The target is a DUF4160 domain-containing protein from Oscillatoriophycideae.

Target sequence: MPTVLREQGYRIVIYPNDHQPAHVHVLKAGGEIKVDISKLDEIQVIEVVKMKNKEALTALNLVIKNQKLLLSKWEEIHG

Starting binder: LKLNLKNAKNYKIIMLLIYSRILNYYKKIKGKEVPEDLIDAMIDFFDEDDDDEPPPPPPPLTEKAIEEEEEKAIKFLKFYLKKN

Folding the sequences together gives this model.
């Protein structure tokens, strides 16, 4: 798994074969949330699977907190 | 605070988008990380843990229902900011 960040038991993943717009997959305990990070300070939820509301909200906060780093990692992999 | 929810396919995605807007707005206005108690307060105000009962079928996604949730989100944020 191409994990770019691990925090609070979450794994943030960027797949090399994914396409624009820039997005990440956040994984926790068999659940996943896919988040569009292409616009700074304006994340979008693409898809959520098997996550409770608090788990998903915590995942979104981690993405918001690290958005600049995650965009940098996206560009490193896809740029 | 303007929200674009037109492409959300189910209620959970709509609510998460609304929550994410609150988080982004807080970070932008306060210039610091979102505190854990804001996350807990959101869950308490909008929804509890859904482990207690099976989720009902999603309600119809109408523009009016979405607008009502957006108004609730604005009221929550105003209330939280006054207390903190």
């Amino acid at each position: 798994m191409p994990t770019v960040l691990r925090e609070q038991g979450y794994r943030i993943v960027i797949y090399p074969n994914d396409h624009q717009p820039a997005h990440v997959h956040v994984l926790k305990a068999g659940g996943e949330i896919k988040v569009d990070i292409s616009k700074l300070d304006e994340i979008q939820v693409i898809e959520v699977v098997k996550m409770k509301n608090k788990e998903a909200l915590t995942a979104l906060n981690l993405v918001i907190k690290n958005q600049k780093l995650l965009l940098s990692k996206w560009e490193e992999i896809h740029g | 605070l303007k929200l674009n929810l037109k492409n959300a396919k189910n209620y959970k995605i709509i609510m998460l988008l609304i929550y994410s807007r609150i988080l982004n707005y807080y970070k932008k206005i306060k210039g610091k990380e979102v505190p854990e108690d804001l996350i807990d307060a959101m869950i308490d105000f909008f929804d509890e843990d859904d482990d207690d009962e099976p989720p009902p079928p999603p309600p119809p996604l109408t523009e009016k229902a979405i607008e009502e949730e957006e108004e609730k989100a604005i009221k929550f944020l105003k209330f939280y900011l006054k207390k903190n």

Every structure and binding effect described here is computed, not measured.

Q: What happens with methionine in place of the binder's Lys27, arginine in place of Ile39 and threonine in place of Ile43?

A: This candidate ranks lower than the parent sequence, the best design so far, and is dropped. In helix 1, Met27 loses lysine's hydrogen bond to the backbone of target Ile64. In helix 2, Arg39 leaves target Leu57 and Asn61 to hydrogen-bond with Thr58, while Thr43 keeps only target Lys54. Less nonpolar cover for Leu57 may contribute, but no swap is isolated.

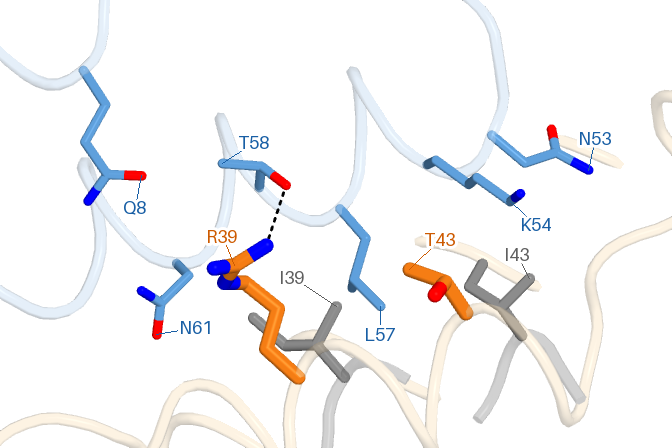
Arginine in place of Ile39 and threonine in place of Ile43 near target Lys54, Leu57 and Thr58, with old side chains gray, new ones orange and target residues blue. The close-ups each come from a single predicted structure, whose polar contacts are dashed; the description keeps to bonds found in a majority of the models.

Q: Does glycine in place of the binder's Asp49 matter?

A: It is predicted to be neutral, so the parent sequence stays. Neither residue at this helix 2 position touches the target steadily. Binder Asp47 loses its hydrogen bond to target Asn53 without evident cost.

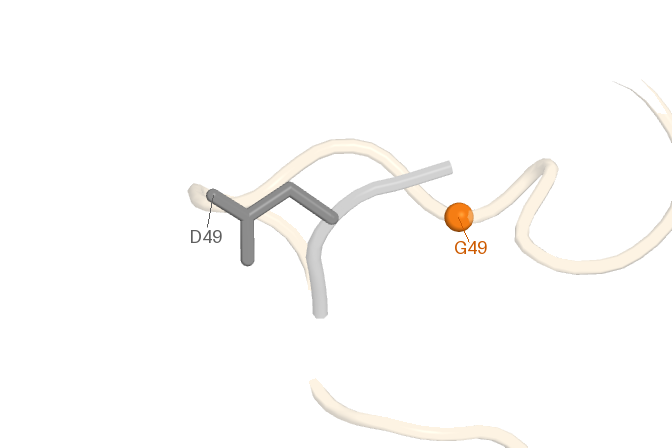
Glycine in place of Asp49, with the old binder laid onto the new pose and no target residue close enough to draw.

Q: How does threonine in place of Leu17, in binder helix 1, fare?

A: This is a predicted gain and becomes the parent sequence. Leucine rested against Gln44 and Val45 on a target strand. Threonine keeps the Gln44 contact and hydrogen-bonds to the backbone of Val45. An exposed strand edge offers polar backbone groups that leucine's side chain cannot pair with, which probably explains the benefit of a small hydroxyl-bearing residue.

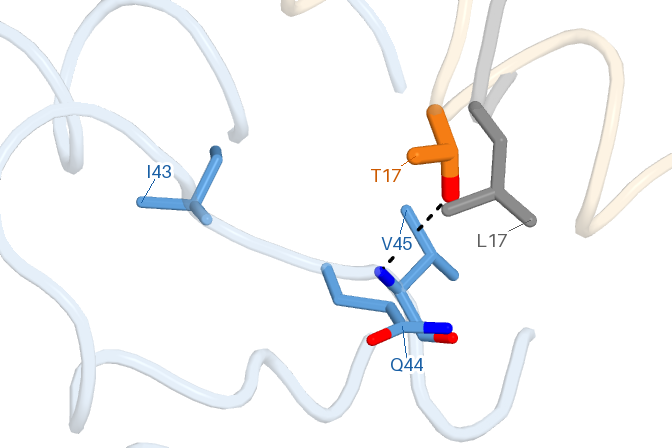
Threonine in place of Leu17, beside target Gln44 and Val45.

Q: What about lysine in place of Ile13 and phenylalanine in place of Lys27, both in binder helix 1?

A: The candidate is a poorer predicted binder and is set aside. Ile13 lay against target Val45 and Glu47, whereas lysine meets Val45 and Ile46, bringing a charge to nonpolar side chains. Phe27 leans on target Ile64 and Lys65, which lysine only grazed. Binder Glu33 also ends up near the like-charged target Glu7. Either swap could be responsible.

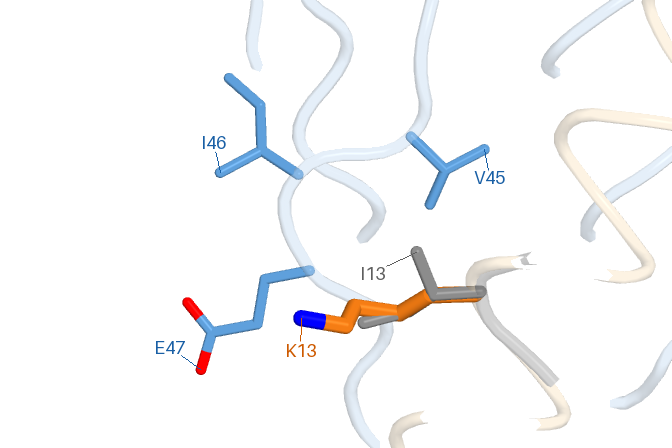
Lysine in place of Ile13, beside target Val45, Ile46 and Glu47.

Q: Suppose the binder takes glycine in place of Leu16, alanine in place of Leu23 and serine in place of Asp40?

A: The predicted loss is large, and the parent sequence stands. Leu16, in helix 1, nestled among target Val48, Ala56, Leu57 and Leu60, a hydrophobic patch that glycine has no side chain to fill. Ala23 gives up target Asn61, and Ser40, in helix 2, loses the salt bridge to target Lys54. The pose shifts and binder Thr17 loses its strand contacts. Emptying the patch is a plausible cause, though the effects cannot be separated.

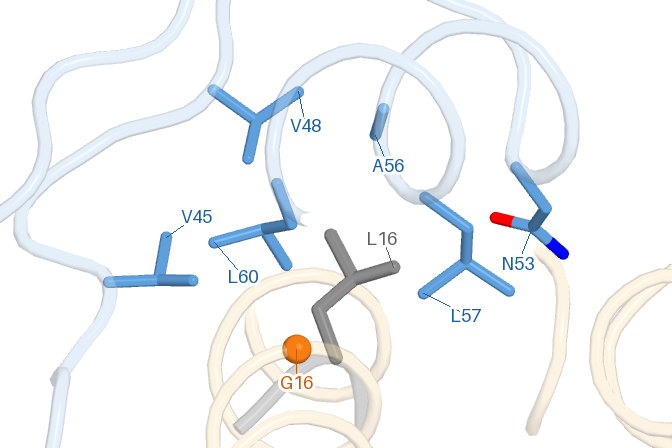
Glycine in place of Leu16, facing target Val48, Ala56, Leu57 and Leu60.

Q: What follows from serine in place of the binder's Lys12, aspartate in place of Ser20 and proline in place of Asp47?

A: This candidate ranks far lower and is discarded. It cannot be placed reliably on the target, so its contacts are unknown. In the parent sequence, Lys12 touches target Val48 and hydrogen-bonds to the Met51 backbone, while Ser20 sits against target Ile43 and Leu60. Serine may be too short for the first job, aspartate may put a charge in nonpolar surroundings, and proline may disturb helix 2.

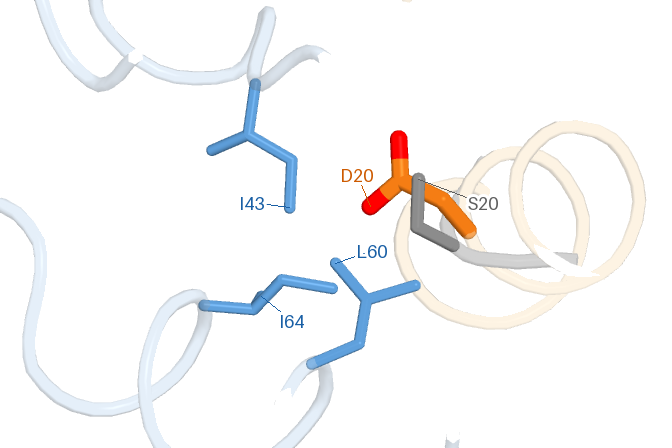
Aspartate in place of Ser20, with target Ile43, Leu60 and Ile64.

Q: And lysine in place of the binder's Asp47?

A: The ranking is essentially unchanged, and the swap is not kept. Aspartate only brushed target Asn53, and lysine finds no lasting partner. Tolerance of a charge reversal suggests that this position contributes little.

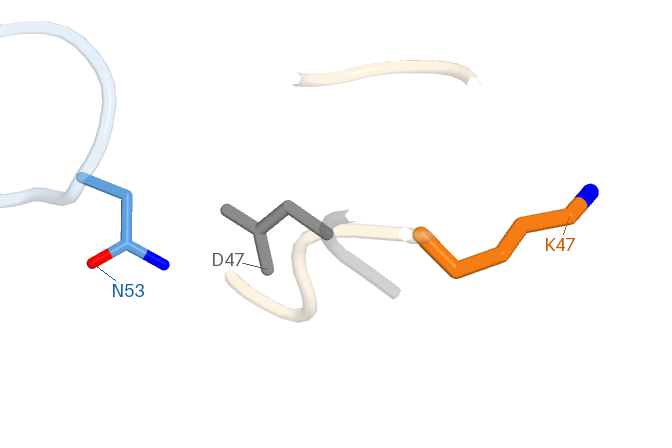
Lysine in place of Asp47, near target Asn53.

Q: What comes of methionine in place of the binder's Leu23, with aspartate in place of Glu36?

A: The pair is predicted to be neutral and is not carried forward. Leucine touched Asn61 on the target helix, and the longer, flexible methionine also reaches Leu60 and Ile64. Asp36, in helix 2, loses a faint contact with target Lys54. Binder Tyr19, Ile39 and Met42 all come away from target Leu57, perhaps offsetting methionine's wider reach.

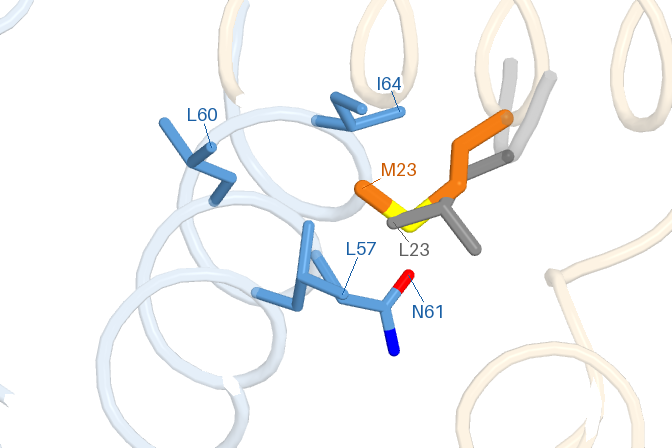
Methionine in place of Leu23, beside target Leu60, Asn61 and Ile64.

Q: How does the binder respond to phenylalanine in place of Ile13 and histidine in place of Asn24?

A: It is far inferior by the score, so the parent sequence remains. Phe13 leaves target Val45 for Ile46, Glu47 and Val48. In helix 1, Asn24 hydrogen-bonded to the backbone of target Asp41; histidine bonds to that of target Ile43 instead and spreads along the same loop. The rings may fit awkwardly, but the contacts do not explain so large a drop.

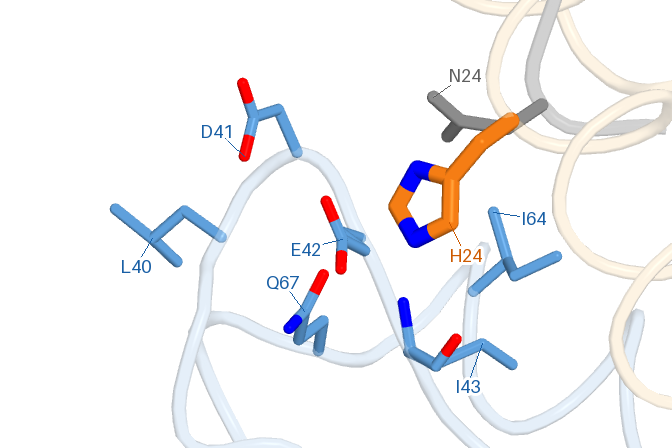
Histidine in place of Asn24, beside target Asp41, Glu42, Ile43 and Ile64.

Q: Does asparagine in place of the binder's Pro56 have an effect?

A: There is no clear predicted change, and proline stays. The position lies in a loop, where neither residue makes steady contact with the target.

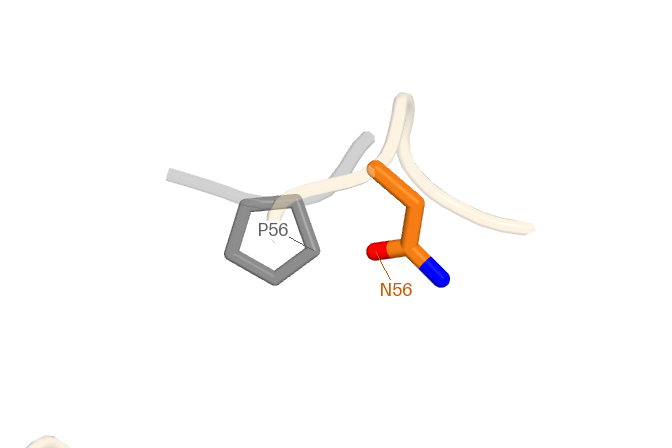
Asparagine in place of Pro56, with no target residue near enough to draw.

Q: What does leucine in place of the binder's Asn24 do?

A: It ranks about level with the parent sequence and is not adopted. Leucine loses the hydrogen bond to target Asp41 but still touches Asp41 and Ile64, and adds Glu42. That bond appears dispensable, at least when nonpolar contact replaces it.

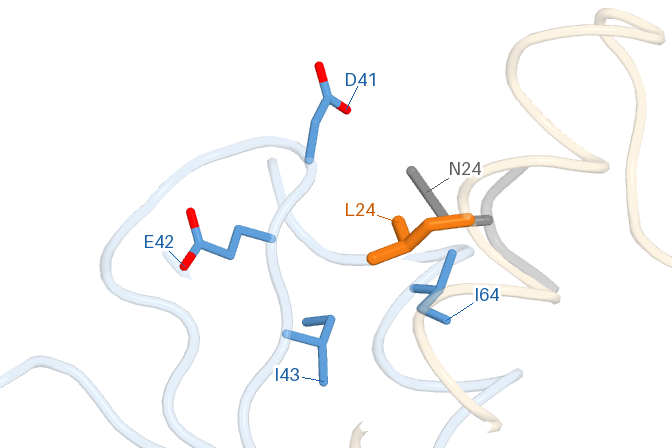
Leucine in place of Asn24, beside target Asp41, Glu42 and Ile64.

Q: What if the binder has isoleucine in place of Leu16 and leucine in place of Met42?

A: The combination is predicted to be deleterious and is dropped. Ile16 keeps target Ala56 and Leu60 and adds Asn53, but loses Val48 and Leu57. Leu42, in helix 2, only skims Leu57, on which methionine rested. Both swaps preserve hydrophobicity, so shape may be the issue: isoleucine branches closer to the backbone than leucine, and leucine has less reach than methionine.

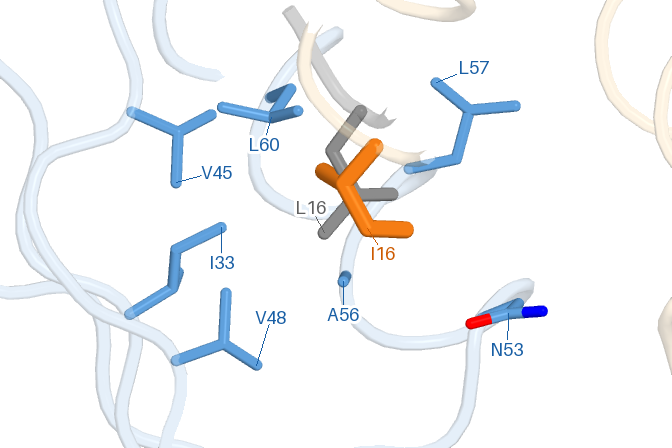
Isoleucine in place of Leu16, among target Val48, Ala56, Leu57 and Leu60.

Q: How about methionine in place of Tyr19, tyrosine in place of Ser20 and isoleucine in place of Asn24, all in binder helix 1?

A: The predicted effect is neutral, leaving the parent sequence as it is. Met19 keeps tyrosine's contact with target Leu57. Tyr20 retains target Ile43 and Leu60, adds Ile64 and hydrogen-bonds to the Ile43 backbone, while Ile24 touches only Ile64. Binder Thr17 loses its hold on the strand, so gains and losses may cancel.

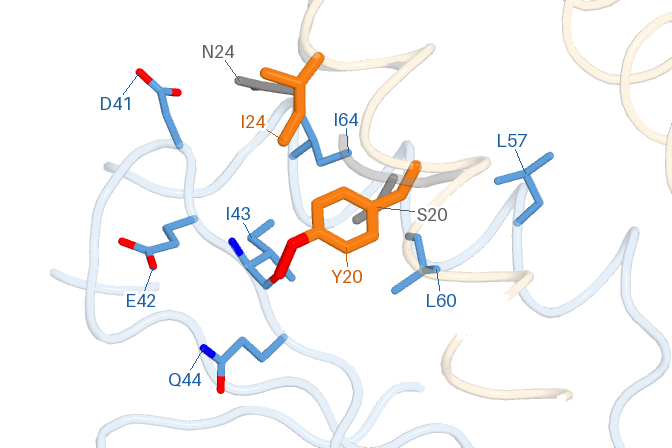
Tyrosine in place of Ser20 and isoleucine in place of Asn24, near target Ile43, Leu60 and Ile64.

Q: Where does valine in place of the binder's Ile13 rank?

A: It ranks about the same, and isoleucine is retained. Valine stays on target Val45 and trades Glu47 for Ile46. Both residues are compact, branched and nonpolar, which seems sufficient against this strand.

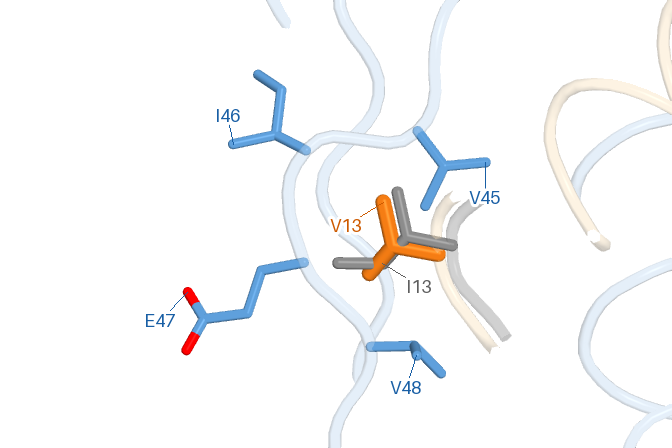
Valine in place of Ile13, beside target Val45, Ile46 and Glu47.

Q: What does threonine in place of the binder's Ile43 do on its own?

A: It is predicted to be neutral and is not kept. Threonine holds target Lys54 but releases Asn53 and Leu57, while binder Phe46 moves against Asn53. Isoleucine's bulk seems unnecessary here. The first candidate's loss therefore more likely involved its other swaps, although its parent sequence differed.

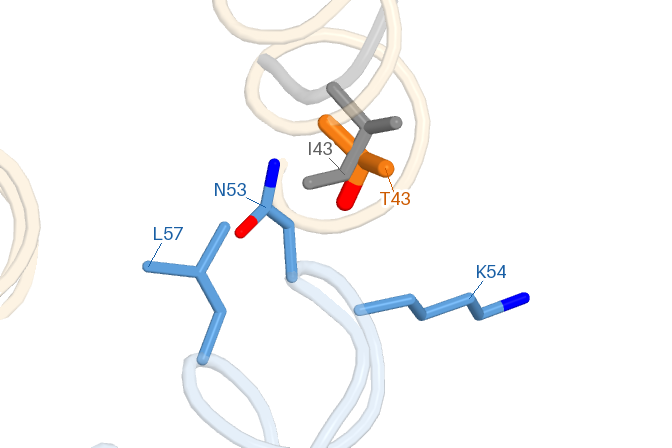
Threonine in place of Ile43, near target Asn53, Lys54 and Leu57.

Q: What is the result of arginine in place of the binder's Lys12 and alanine in place of Ile43?

A: The candidate is a better predicted binder, and both swaps enter the parent sequence. Arg12, in helix 1, keeps lysine's contacts with target Val48 and the Met51 backbone and adds a hydrogen bond to Asn53, as suits a guanidinium group with several donors. Ala43 touches only target Lys54, and binder Lys28 gains a salt bridge to target Asp41. Arginine is an appealing explanation, but alanine, which favors helices, may also contribute.

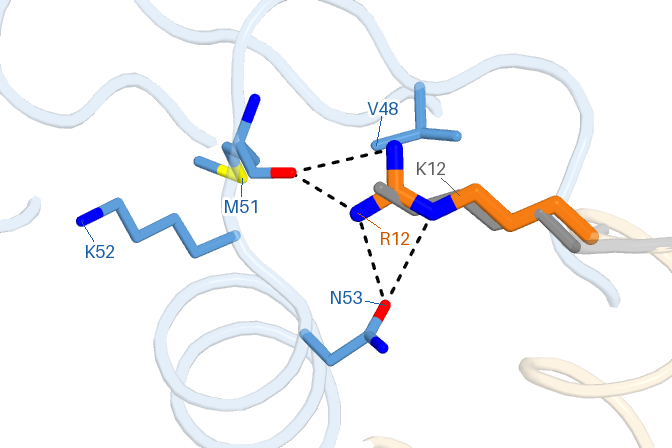
Arginine in place of Lys12, beside target Val48, Met51 and Asn53.

Q: How does the binder fare with methionine in place of Leu23, arginine in place of Lys27 and isoleucine in place of Phe46?

A: It ranks higher and takes over as the parent sequence. Leu23 touched target Asn61 and Ile64, and methionine extends this to the nonpolar Leu57 and Leu60. Arg27 rests on Ile64 as lysine did, while Ile46, in helix 2, loosens phenylalanine's contact with target Asn53. Binder Leu16 and Ser20 lose Leu60. Methionine's coverage may help, but it brought no gain alongside Asp36, so the credit belongs to the combination.

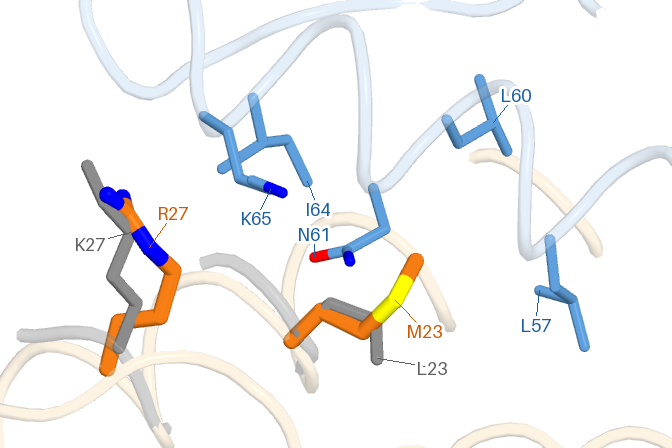
Methionine in place of Leu23 and arginine in place of Lys27, along target Leu57, Leu60, Asn61 and Ile64.

Q: What happens with glutamate in place of each of the binder's Arg12, Tyr19 and Asp47?

A: This is a predicted loss, and the swaps are not kept. Glu12 still touches target Val48 but loses the hydrogen bonds to Met51 and Asn53, consistent with a carboxylate's inability to donate them. Glu19 brings a charge against target Leu57, which tyrosine only grazed. Glu47 preserves aspartate's bond to Asn53, making the other swaps the likelier causes.

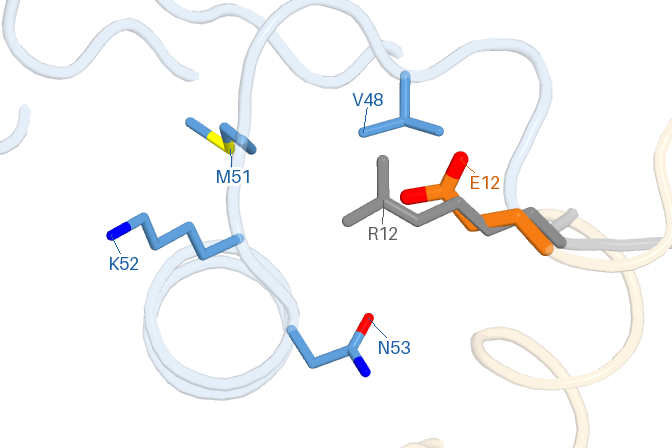
Glutamate in place of Arg12, near target Val48, Met51 and Asn53.

Q: And asparagine in place of the binder's Leu3, isoleucine in place of Leu16 and arginine in place of Ser20?

A: The candidate is inferior by the score, so the parent sequence holds. Position 3, in a loop, has no steady target contact either way. Ile16 keeps target Val48 but exchanges Ala56 and Leu57 for Leu60. Arg20 adds a hydrogen bond to the target Ile43 backbone, yet carries a charge toward Leu60 and Ile64. Binder Arg12 and Ile13 also lose strand contacts. Isoleucine at 16 again accompanies a loss, though it is never tested alone.

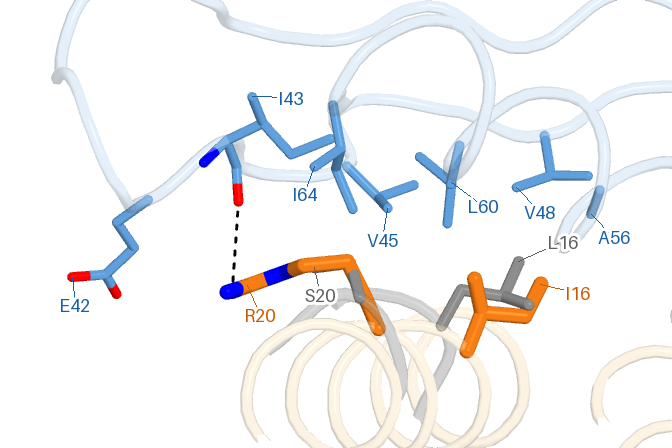
Isoleucine in place of Leu16 and arginine in place of Ser20, near target Ile43, Val48, Leu60 and Ile64.

The best design overall carries Arg12, Thr17, Met23, Arg27, Ala43 and Ile46. It ranks far higher than the start, and its interface is predicted with confidence.

Final binder: LKLNLKNAKNYRIIMLTIYSRIMNYYRKIKGKEVPEDLIDAMADFIDEDDDDEPPPPPPPLTEKAIEEEEEKAIKFLKFYLKKN

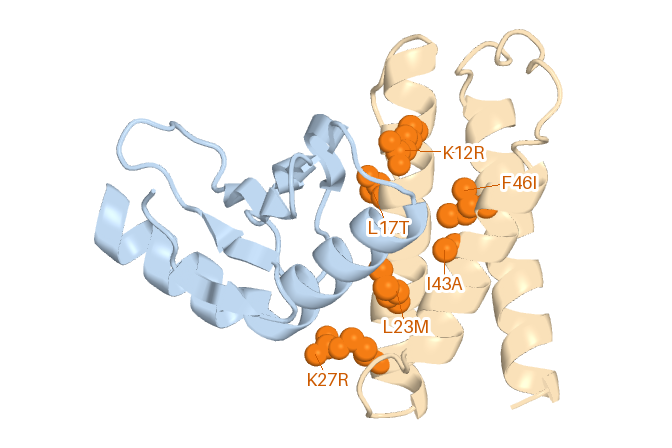
The final complex, with the target pale blue, the binder pale orange and side chains that differ from the start as orange spheres.

The predictions favor a binder whose first helix pairs nonpolar contacts with hydrogen bonds to the target's backbone. The clearest preference is threonine at 17, bonding to target Val45. Mostly from combined swaps, they also favor a long hydrogen-bond donor such as arginine at 12 for target Met51 and Asn53, isoleucine or valine at 13 against the strand, and leucine at 16 among target Val48, Ala56 and Leu57. Methionine at 23 and arginine at 27 follow the target helix to Ile64, while the unchanged Arg21 bonds to the backbone of target Glu42 and Ile43. In binder helix 2, acidic residues at 36 and 40 pair with target Lys54, and a small side chain suffices at 43.

The predictions lean against glycine or isoleucine at binder position 16, a charge at 20, serine or glutamate at 12, and lysine or phenylalanine at 13, although each was tried only alongside other swaps. Added contacts alone do not ensure a predicted gain, and single swaps at 47, 49 and 56, with little or no target contact, leave the ranking about where it was.